Design review of an antibody Fv against ribosomal protein uS8

The site on uS8, a protein of the bacterial small ribosomal subunit, posed a problem of mixed chemistry. Its strands and loops set aliphatic and aromatic side chains beside lysine, arginine and glutamate, so a binder had to cover nonpolar surface while leaving charges paired or solvated. All structures and binding effects described here were computed, not measured.

Target sequence: MTDPIADMLTRIRNANVVYRETVDVPASRMKRAIAQILKEEGFIRDYELVEDGKQGIIRLHLKYGPNRERVISGLKRISRPGLRVYAGYEELPRVLGGLGIAVLSTSKGIMTEKRARQEHIGGEVLCYVW

Starting Fv: VH: EVQLVESGGGLVQPGGSLRLSCAASGFTLKKYYMHWVRQAPGKGLEWVASIILTPGMISYADSVKGRFTISADTSKNTAYLQMNSLRAEDTAVYYCARGPDAVLSTNLALDYWGQGTLVTVSS VL: DIQMTQSPSSLSASVGDRVTITCRASQSNINDVAWYQQKPGKAPKLLIYSVTTLQSGVPSRFSGSRSGTDFTLTISSLQPEDFATYYCQQGRIVTLRLTFGQGTKVEIK

Modelled complex:
């Protein structure tokens, strides 16, 4: 596994395209932080940790509108191993005019660009969700 | 085959307006970064504006911000540059150019360019 | 905003010469650099993207490299058809902002 975050995003994208109720990803601290942000921002209904005798599994409960509209319209991996992407406080991205999110890894933890702006910090731009 | 065809250039007085069009064929415009780049006579290349419809981002060079508006119409597979409050220094050949697929790539190189359309701003 | 300082502004060289053109980025976090060739009256043509990747159809005598904030286009053996102006360009995906260098005119002696 050379990019676990890209793997997580790809699993979500594939499940979302075919309207699955859930998607499972191998657990990690960073992936749990991303799942929490997706829940808080309303992109998924919920997530849960499922024990499997190993690292565990994050089960994400995907969210769709009443007319089968996808709540997650897209996901994009920004920073990758081998080509890291950073944004300073003054150049924090705005996704879909603010209706989407950018997820950052900062010195104060994993957060959205909105929270990073409030904290006056920058960081590594992990992904966009919209 | 990928093609970009600009149109809408011409002679305009200072303070006037023009709308440039960039008709795209051979690809789905919505999926790609699209850019306007201009070149004043005898001068170098200057980036003007960029758009990507998904995830919905737009940017402008400081020299045109507030006066120019980039947009796209997916039903016509066409990008636009609305230019208002034109000045003599806006005189240039305007190119539209395609960047890579927005989901698959992390670079912003411009692999296809149109032929350019001349905008002349003079009294 | 990010500056790309391109040098030299012009050069003259003979067929067969090794030619080097340099762009210096104003910031150390610039990782996405492309190079273009433009002949008079024509649109620019992409040569190199992502610092080192040769665009399809571009002769192998063109190459790109990097040392710190210095990005280099090299033509290993200049040909008569390489008379043109060359531009570097950076792009910052998080801001969706691009900057071109000032250009280098390559003249064949």
């Amino acid at each position: 596994m050379t990019d676990p975050i890209a793997d997580m995003l790809t699993r979500i994208r594939n499940a979302n395209v075919v309207y699955r109720e859930t998607v499972d990803v191998p657990a990690s601290r960073m992936k749990r932080a991303i799942a929490q942000i997706l829940k808080e921002e309303g992109f998924i209904r919920d997530y849960e940790l499922v024990e499997d005798g190993k690292q565990g599994i994050i089960r994400l409960h995907l969210k769709y509108g009443p007319n089968r509209e996808r709540v997650i319209s897209g996901l994009k991996r920004i920073s990758r191993p081998g080509l890291r992407v950073y944004a300073g406080y003054e150049e924090l991205p705005r996704v879909l005019g603010g209706l989407g999110i950018a997820v950052l890894s900062t010195s104060k933890g994993i957060m959205t660009e909105k929270r990073a702006r409030q904290e006056h910090i920058g960081g590594e731009v992990l992904c966009y969700v919209w | 085959e990928v093609q970009l065809v600009e149109s809408g250039g011409g002679l305009v007085q200072p303070g006037g307006s023009l709308r440039l069009s960039c008709a795209a064929s051979g690809f789905t415009l919505k999926k790609y970064y699209m850019h306007w780049v201009r070149q004043a006579p005898g001068k170098g290349l200057e980036w003007v504006a960029s758009i990507i419809l998904t995830p919905g981002m737009i940017s402008y060079a400081d020299s045109v911000k507030g006066r120019f508006t980039i947009s796209a119409d997916t039903s016509k597979n066409t990008a636009y540059l609305q230019m208002n409050s034109l000045r003599a220094e806006d005189t240039a050949v305007y190119y539209c150019a395609r960047g890579p697929d927005a989901v698959l790539s992390t670079n912003l190189a411009l692999d296809y360019w149109g032929q350019g359309t001349l905008v002349t701003v003079s009294s | 905003d990010i500056q790309m300082t391109q040098s030299p502004s012009s050069l003259s060289a003979s067929v067969g010469d090794r030619v080097t053109i340099t762009c210096r980025a104003s910031q150390s976090n610039i990782n996405d650099v492309a190079w273009y060739q433009q002949k008079p009256g024509k649109a620019p043509k992409l040569l190199i993207y992502s610092v080192t990747t040769l665009q399809s159809g571009v002769p192998s005598r063109f190459s790109g490299s990097r040392s710190g904030t210095d990005f280099t286009l090299t033509i290993s053996s200049l040909q008569p058809e390489d008379f043109a102006t060359y531009y570097c360009q950076q792009g910052r995906i998080v801001t969706l902002r691009l900057t071109f260098g000032q250009g280098t005119k390559v003249e064949i002696k």

HC and LC mark the binder's heavy and light chains, each numbered sequentially. Every step was compared with the reference, the best design up to that point.

Step 1. LC R92L replaced a CDR-L3 arginine that formed a salt bridge with target Glu91 and a hydrogen bond to the backbone of target Tyr86. Predicted binding worsened sharply. The variant could not be placed reliably on the target, probably because leucine could supply neither polar interaction.

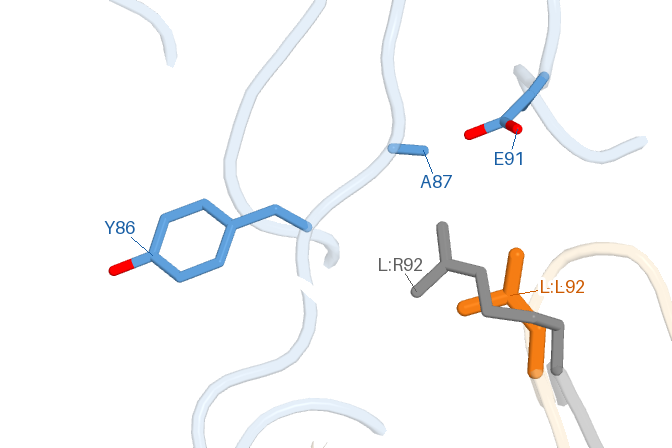
LC R92L is shown with target Tyr86, Ala87 and Glu91, with the old side chain gray, the new one orange and target residues blue. These views use one predicted model apiece and draw its polar contacts as dashes; the text goes by what most predictions agree on, which may be fewer bonds.

Step 2. LC Q55A shortened a CDR-L2 glutamine that had no consistent contact with the target. The modelled interaction was preserved. Alanine made no contact either, as expected outside the interface, and the mutation was not kept.

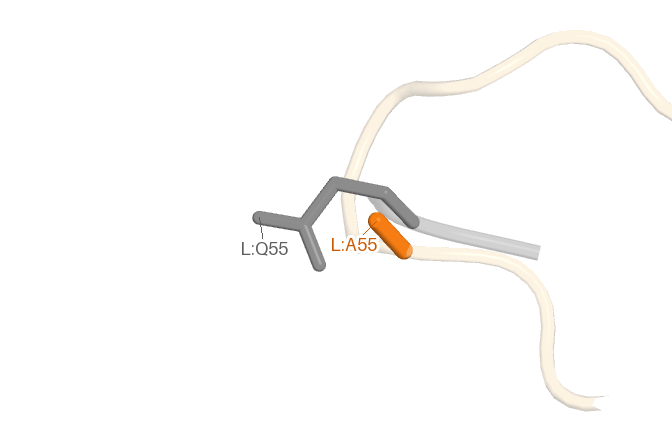
LC Q55A is shown with no target residue near enough to draw.

Step 3. HC Y33E and HC G56L changed a CDR-H1 tyrosine hydrogen-bonded to target Lys76 and a CDR-H2 glycine whose backbone bonded to that of target Leu96. The pair was predicted to be detrimental. HC Glu33 found no partner, HC Leu56 only grazed Leu96, and HC Pro55 lost its own backbone bond to that residue. New packing on target Tyr128 and Val85 apparently did not compensate, and neither mutation could be blamed alone.

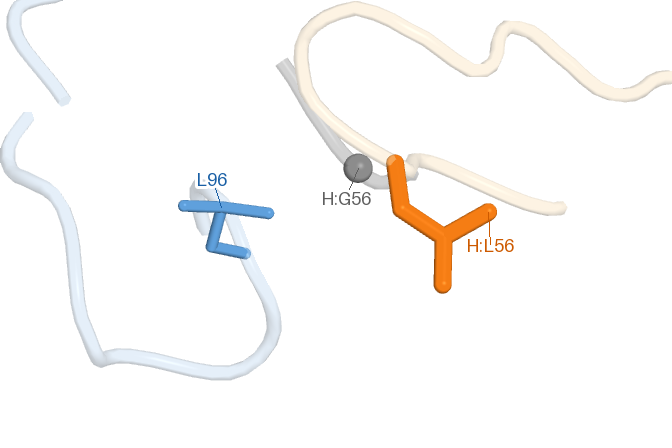
HC G56L is shown beside target Leu96.

Step 4. HC T106A trimmed a CDR-H3 threonine that brushed target Arg77, Ile78, Arg80 and Leu83. In the model, the variant seemed to bind about as strongly as the reference, which stayed unchanged. Alanine still skimmed Arg80 and Leu83, and HC Met57 settled against target Tyr128. The threonine's light contacts probably contributed little.

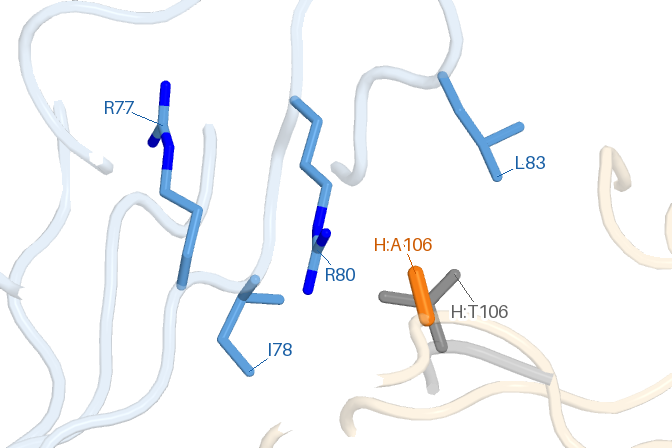
HC T106A is shown with target Arg77, Ile78, Arg80 and Leu83.

Step 5. HC T54V and HC P100K altered a CDR-H2 threonine at the edge of target Trp130 and a CDR-H3 proline without stable target contact. Predicted binding held, and neither mutation was kept. HC Val54 packed against Trp130 and LC Val94 reached target Ala87, while HC Lys100 engaged nothing. The added packing brought no evident net benefit.

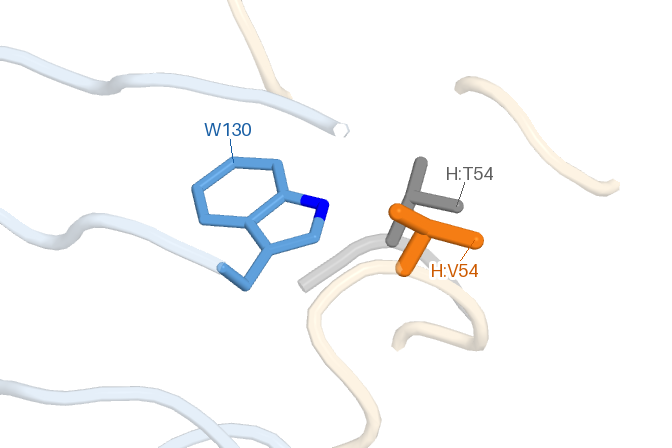
HC T54V is shown beside target Trp130.

Step 6. LC T95A shortened a CDR-L3 threonine that rested against target Glu91. The computed interaction was greatly weakened. Alanine hardly reached Glu91, although HC Met57 gained contact with target Tyr128. The threonine may have supported the glutamate in its salt bridge with LC Arg92.

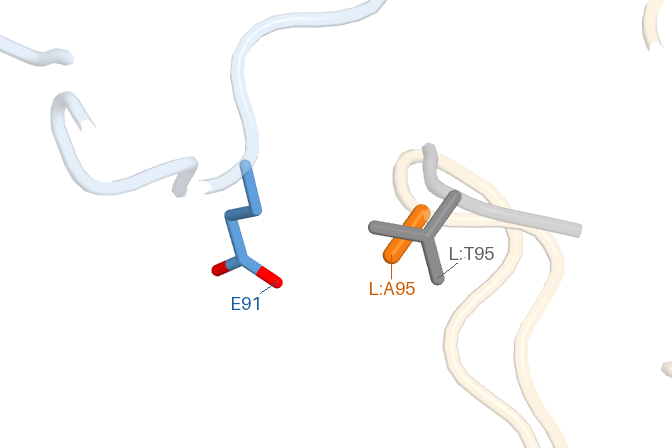
LC T95A is shown beside target Glu91.

Step 7. LC V94P replaced the CDR-L3 valine that packed against target Val125. For predicted binding, the mutation was strongly detrimental. No dependable bound arrangement emerged. Proline restricts the backbone and removes an amide hydrogen, so it may have distorted the loop as well as the hydrophobic fit.

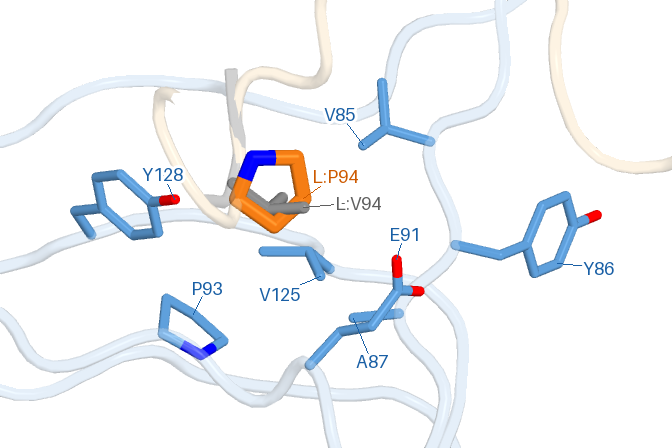
LC V94P is shown with target residues including Val85, Ala87 and Val125.

Step 8. HC G56E put an acidic side chain on the glycine whose backbone bonded to target Leu96. The variant was predicted to bind more strongly and became the reference. HC Glu56 only brushed Leu96, and HC Pro55 traded its backbone bond to that residue for packing. HC Thr106 and LC Ile93 gained contacts with target Ile78 and Val85, respectively, while LC Asn31 lost its packing on target Leu83. Glutamate may have suited the site's basic character, though no salt bridge appeared. The same backbone bonds had disappeared in step 3, so their loss alone was unlikely to explain that setback.

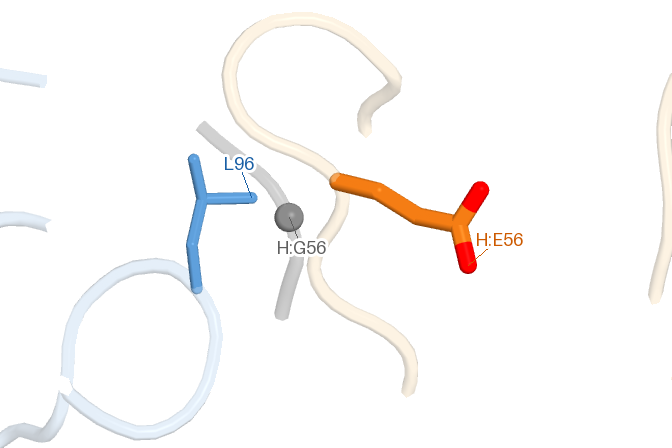
HC G56E is shown beside target Leu96.

Step 9. LC V94Y introduced a large aromatic ring in place of the valine lying against target Val125. Predicted binding worsened greatly. The model found no convincing placement, suggesting that tyrosine was too bulky for this space.

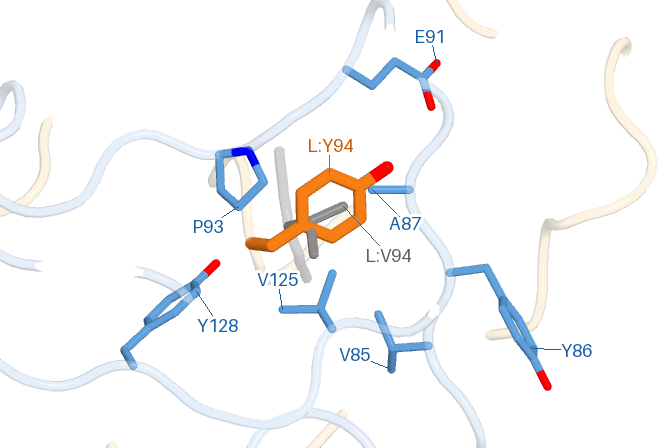
LC V94Y is shown with target residues including Ala87, Val125 and Tyr128.

Step 10. LC V94D exchanged the same valine, beside target Val125, for a charged residue of similar size. The modelled interaction was severely weakened. The complex was again uncertain, plausibly because burying a carboxylate against nonpolar surface is costly. Together, the three substitutions pointed to a need for a compact hydrophobe with an ordinary backbone.

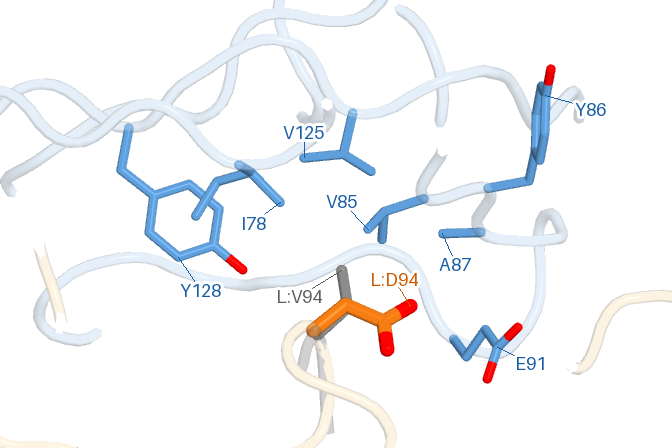
LC V94D is overlaid on the reference pose, near target Val85, Ala87, Glu91 and Val125.

Step 11. HC P55I replaced a CDR-H2 proline that lay against target Val95, Leu96 and Trp130. The mutation was predicted to be beneficial and was carried forward. Isoleucine kept the Val95 and Trp130 contacts, added target Tyr128 and restored the backbone bond to Leu96. Its neighbours HC Thr54, Glu56 and Met57 also gained packing on this patch, while HC Thr106 left target Ile78. A larger hydrophobe on a less constrained backbone probably seated the loop better.

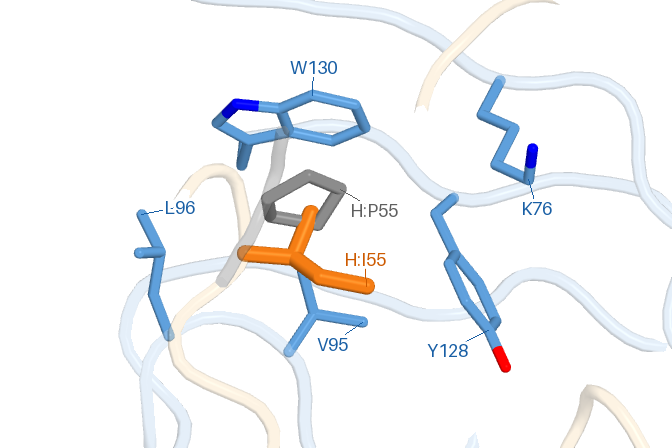
HC P55I is shown with target Lys76, Val95, Leu96, Tyr128 and Trp130.

Step 12. HC V103Y enlarged a CDR-H3 valine that lightly touched target Arg13, Leu75 and Lys76. In the model, the variant seemed to bind less strongly than the reference. Tyrosine packed against target Trp130, and the contacts did not explain the decline.

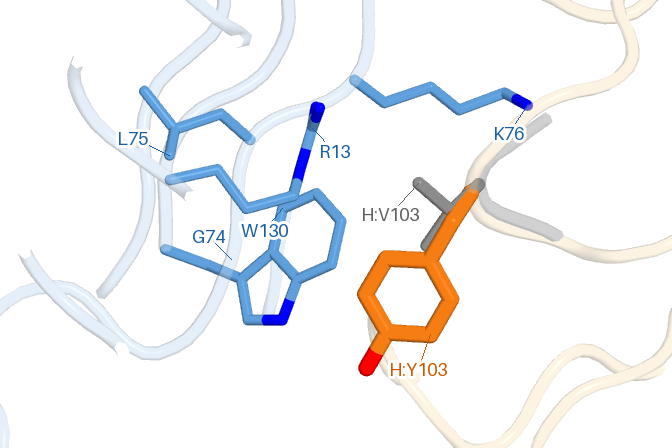
HC V103Y is shown with target Arg13, Gly74, Leu75, Lys76 and Trp130.

Step 13. HC I52D and LC N31D changed a CDR-H2 isoleucine without stable target contact and a CDR-L1 asparagine that packed against target Leu83 and hydrogen-bonded to the backbone of target Arg84. Predicted binding improved, and both mutations entered the reference. HC Asp52 made no lasting contact, while LC Asp31 lay against target Val85. HC Tyr33 regained its bond to target Lys76, and LC Ile93 and Val94 picked up target Ile78 and Ala87, respectively. Packing was lost between HC Thr54 and target Trp130, and between LC Val94 and Val85. Added negative charge may have complemented the basic site, but this step could not separate the two mutations.

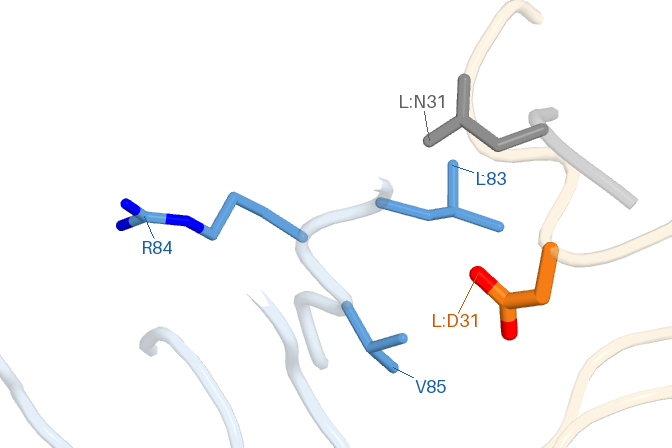
LC N31D is shown with target Leu83, Arg84 and Val85.

Step 14. LC D31N reverted the aspartate lying against target Val85, leaving HC Asp52 in place. The computed interaction was preserved, and the reference kept LC Asp31. Asparagine returned to target Leu83, HC Thr106 shifted from target Arg80 to Ile78, and LC Ile93 lost its contact with Ile78. This implied that HC I52D had supplied most of the preceding gain, perhaps through loop shape or longer-range electrostatics.

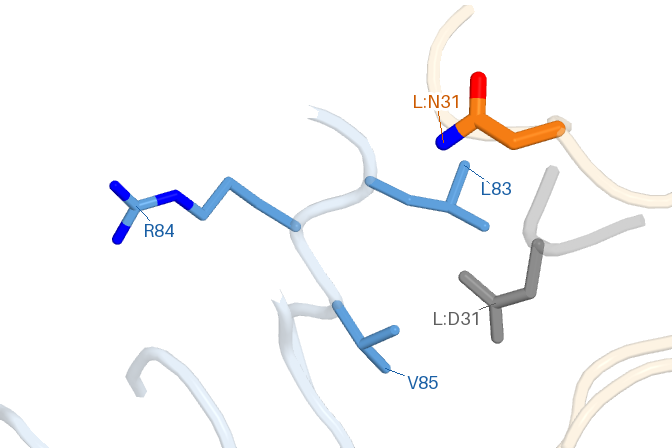
LC D31N is shown with target Leu83, Arg84 and Val85.

The best design came from step 13 and carried HC I52D, P55I and G56E together with LC N31D. It was predicted to bind far better than the starting Fv, with a confidently modelled interface.

Final Fv: VH: EVQLVESGGGLVQPGGSLRLSCAASGFTLKKYYMHWVRQAPGKGLEWVASIDLTIEMISYADSVKGRFTISADTSKNTAYLQMNSLRAEDTAVYYCARGPDAVLSTNLALDYWGQGTLVTVSS VL: DIQMTQSPSSLSASVGDRVTITCRASQSNIDDVAWYQQKPGKAPKLLIYSVTTLQSGVPSRFSGSRSGTDFTLTISSLQPEDFATYYCQQGRIVTLRLTFGQGTKVEIK

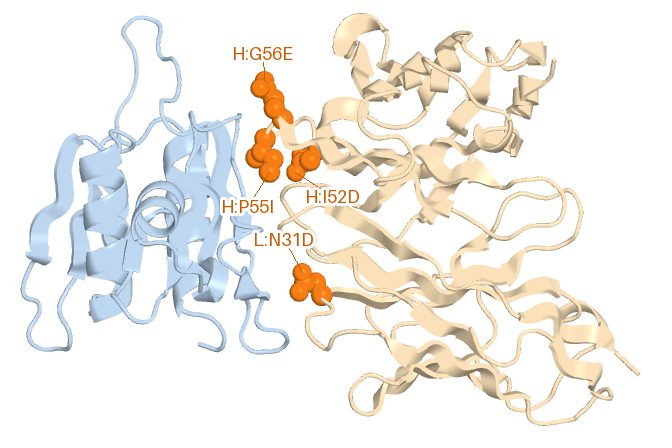
The final complex is shown with the target pale blue, the binder pale orange and side chains that differ from the start as orange spheres.

Overall, the predictions favored an intact CDR-L3, with arginine at LC 92 for target Glu91 and the Tyr86 backbone, compact valine at LC 94 for target Ala87 and Val125, and threonine at LC 95 against Glu91. In CDR-H2 they favored a branched hydrophobe at HC 55 for target Val95, Tyr128 and Trp130, flanked by acidic residues at HC 56 and probably HC 52. Target Lys76 was held by hydrogen bonds from HC Tyr33 and the backbones of HC Ala102 and Ser105. LC 31, LC 55 and HC 106 tolerated the changes tried. The predictions disfavored leucine at LC 92, alanine at LC 95, proline, aromatic bulk or an acid at LC 94, tyrosine at HC 103, and HC Y33E combined with G56L.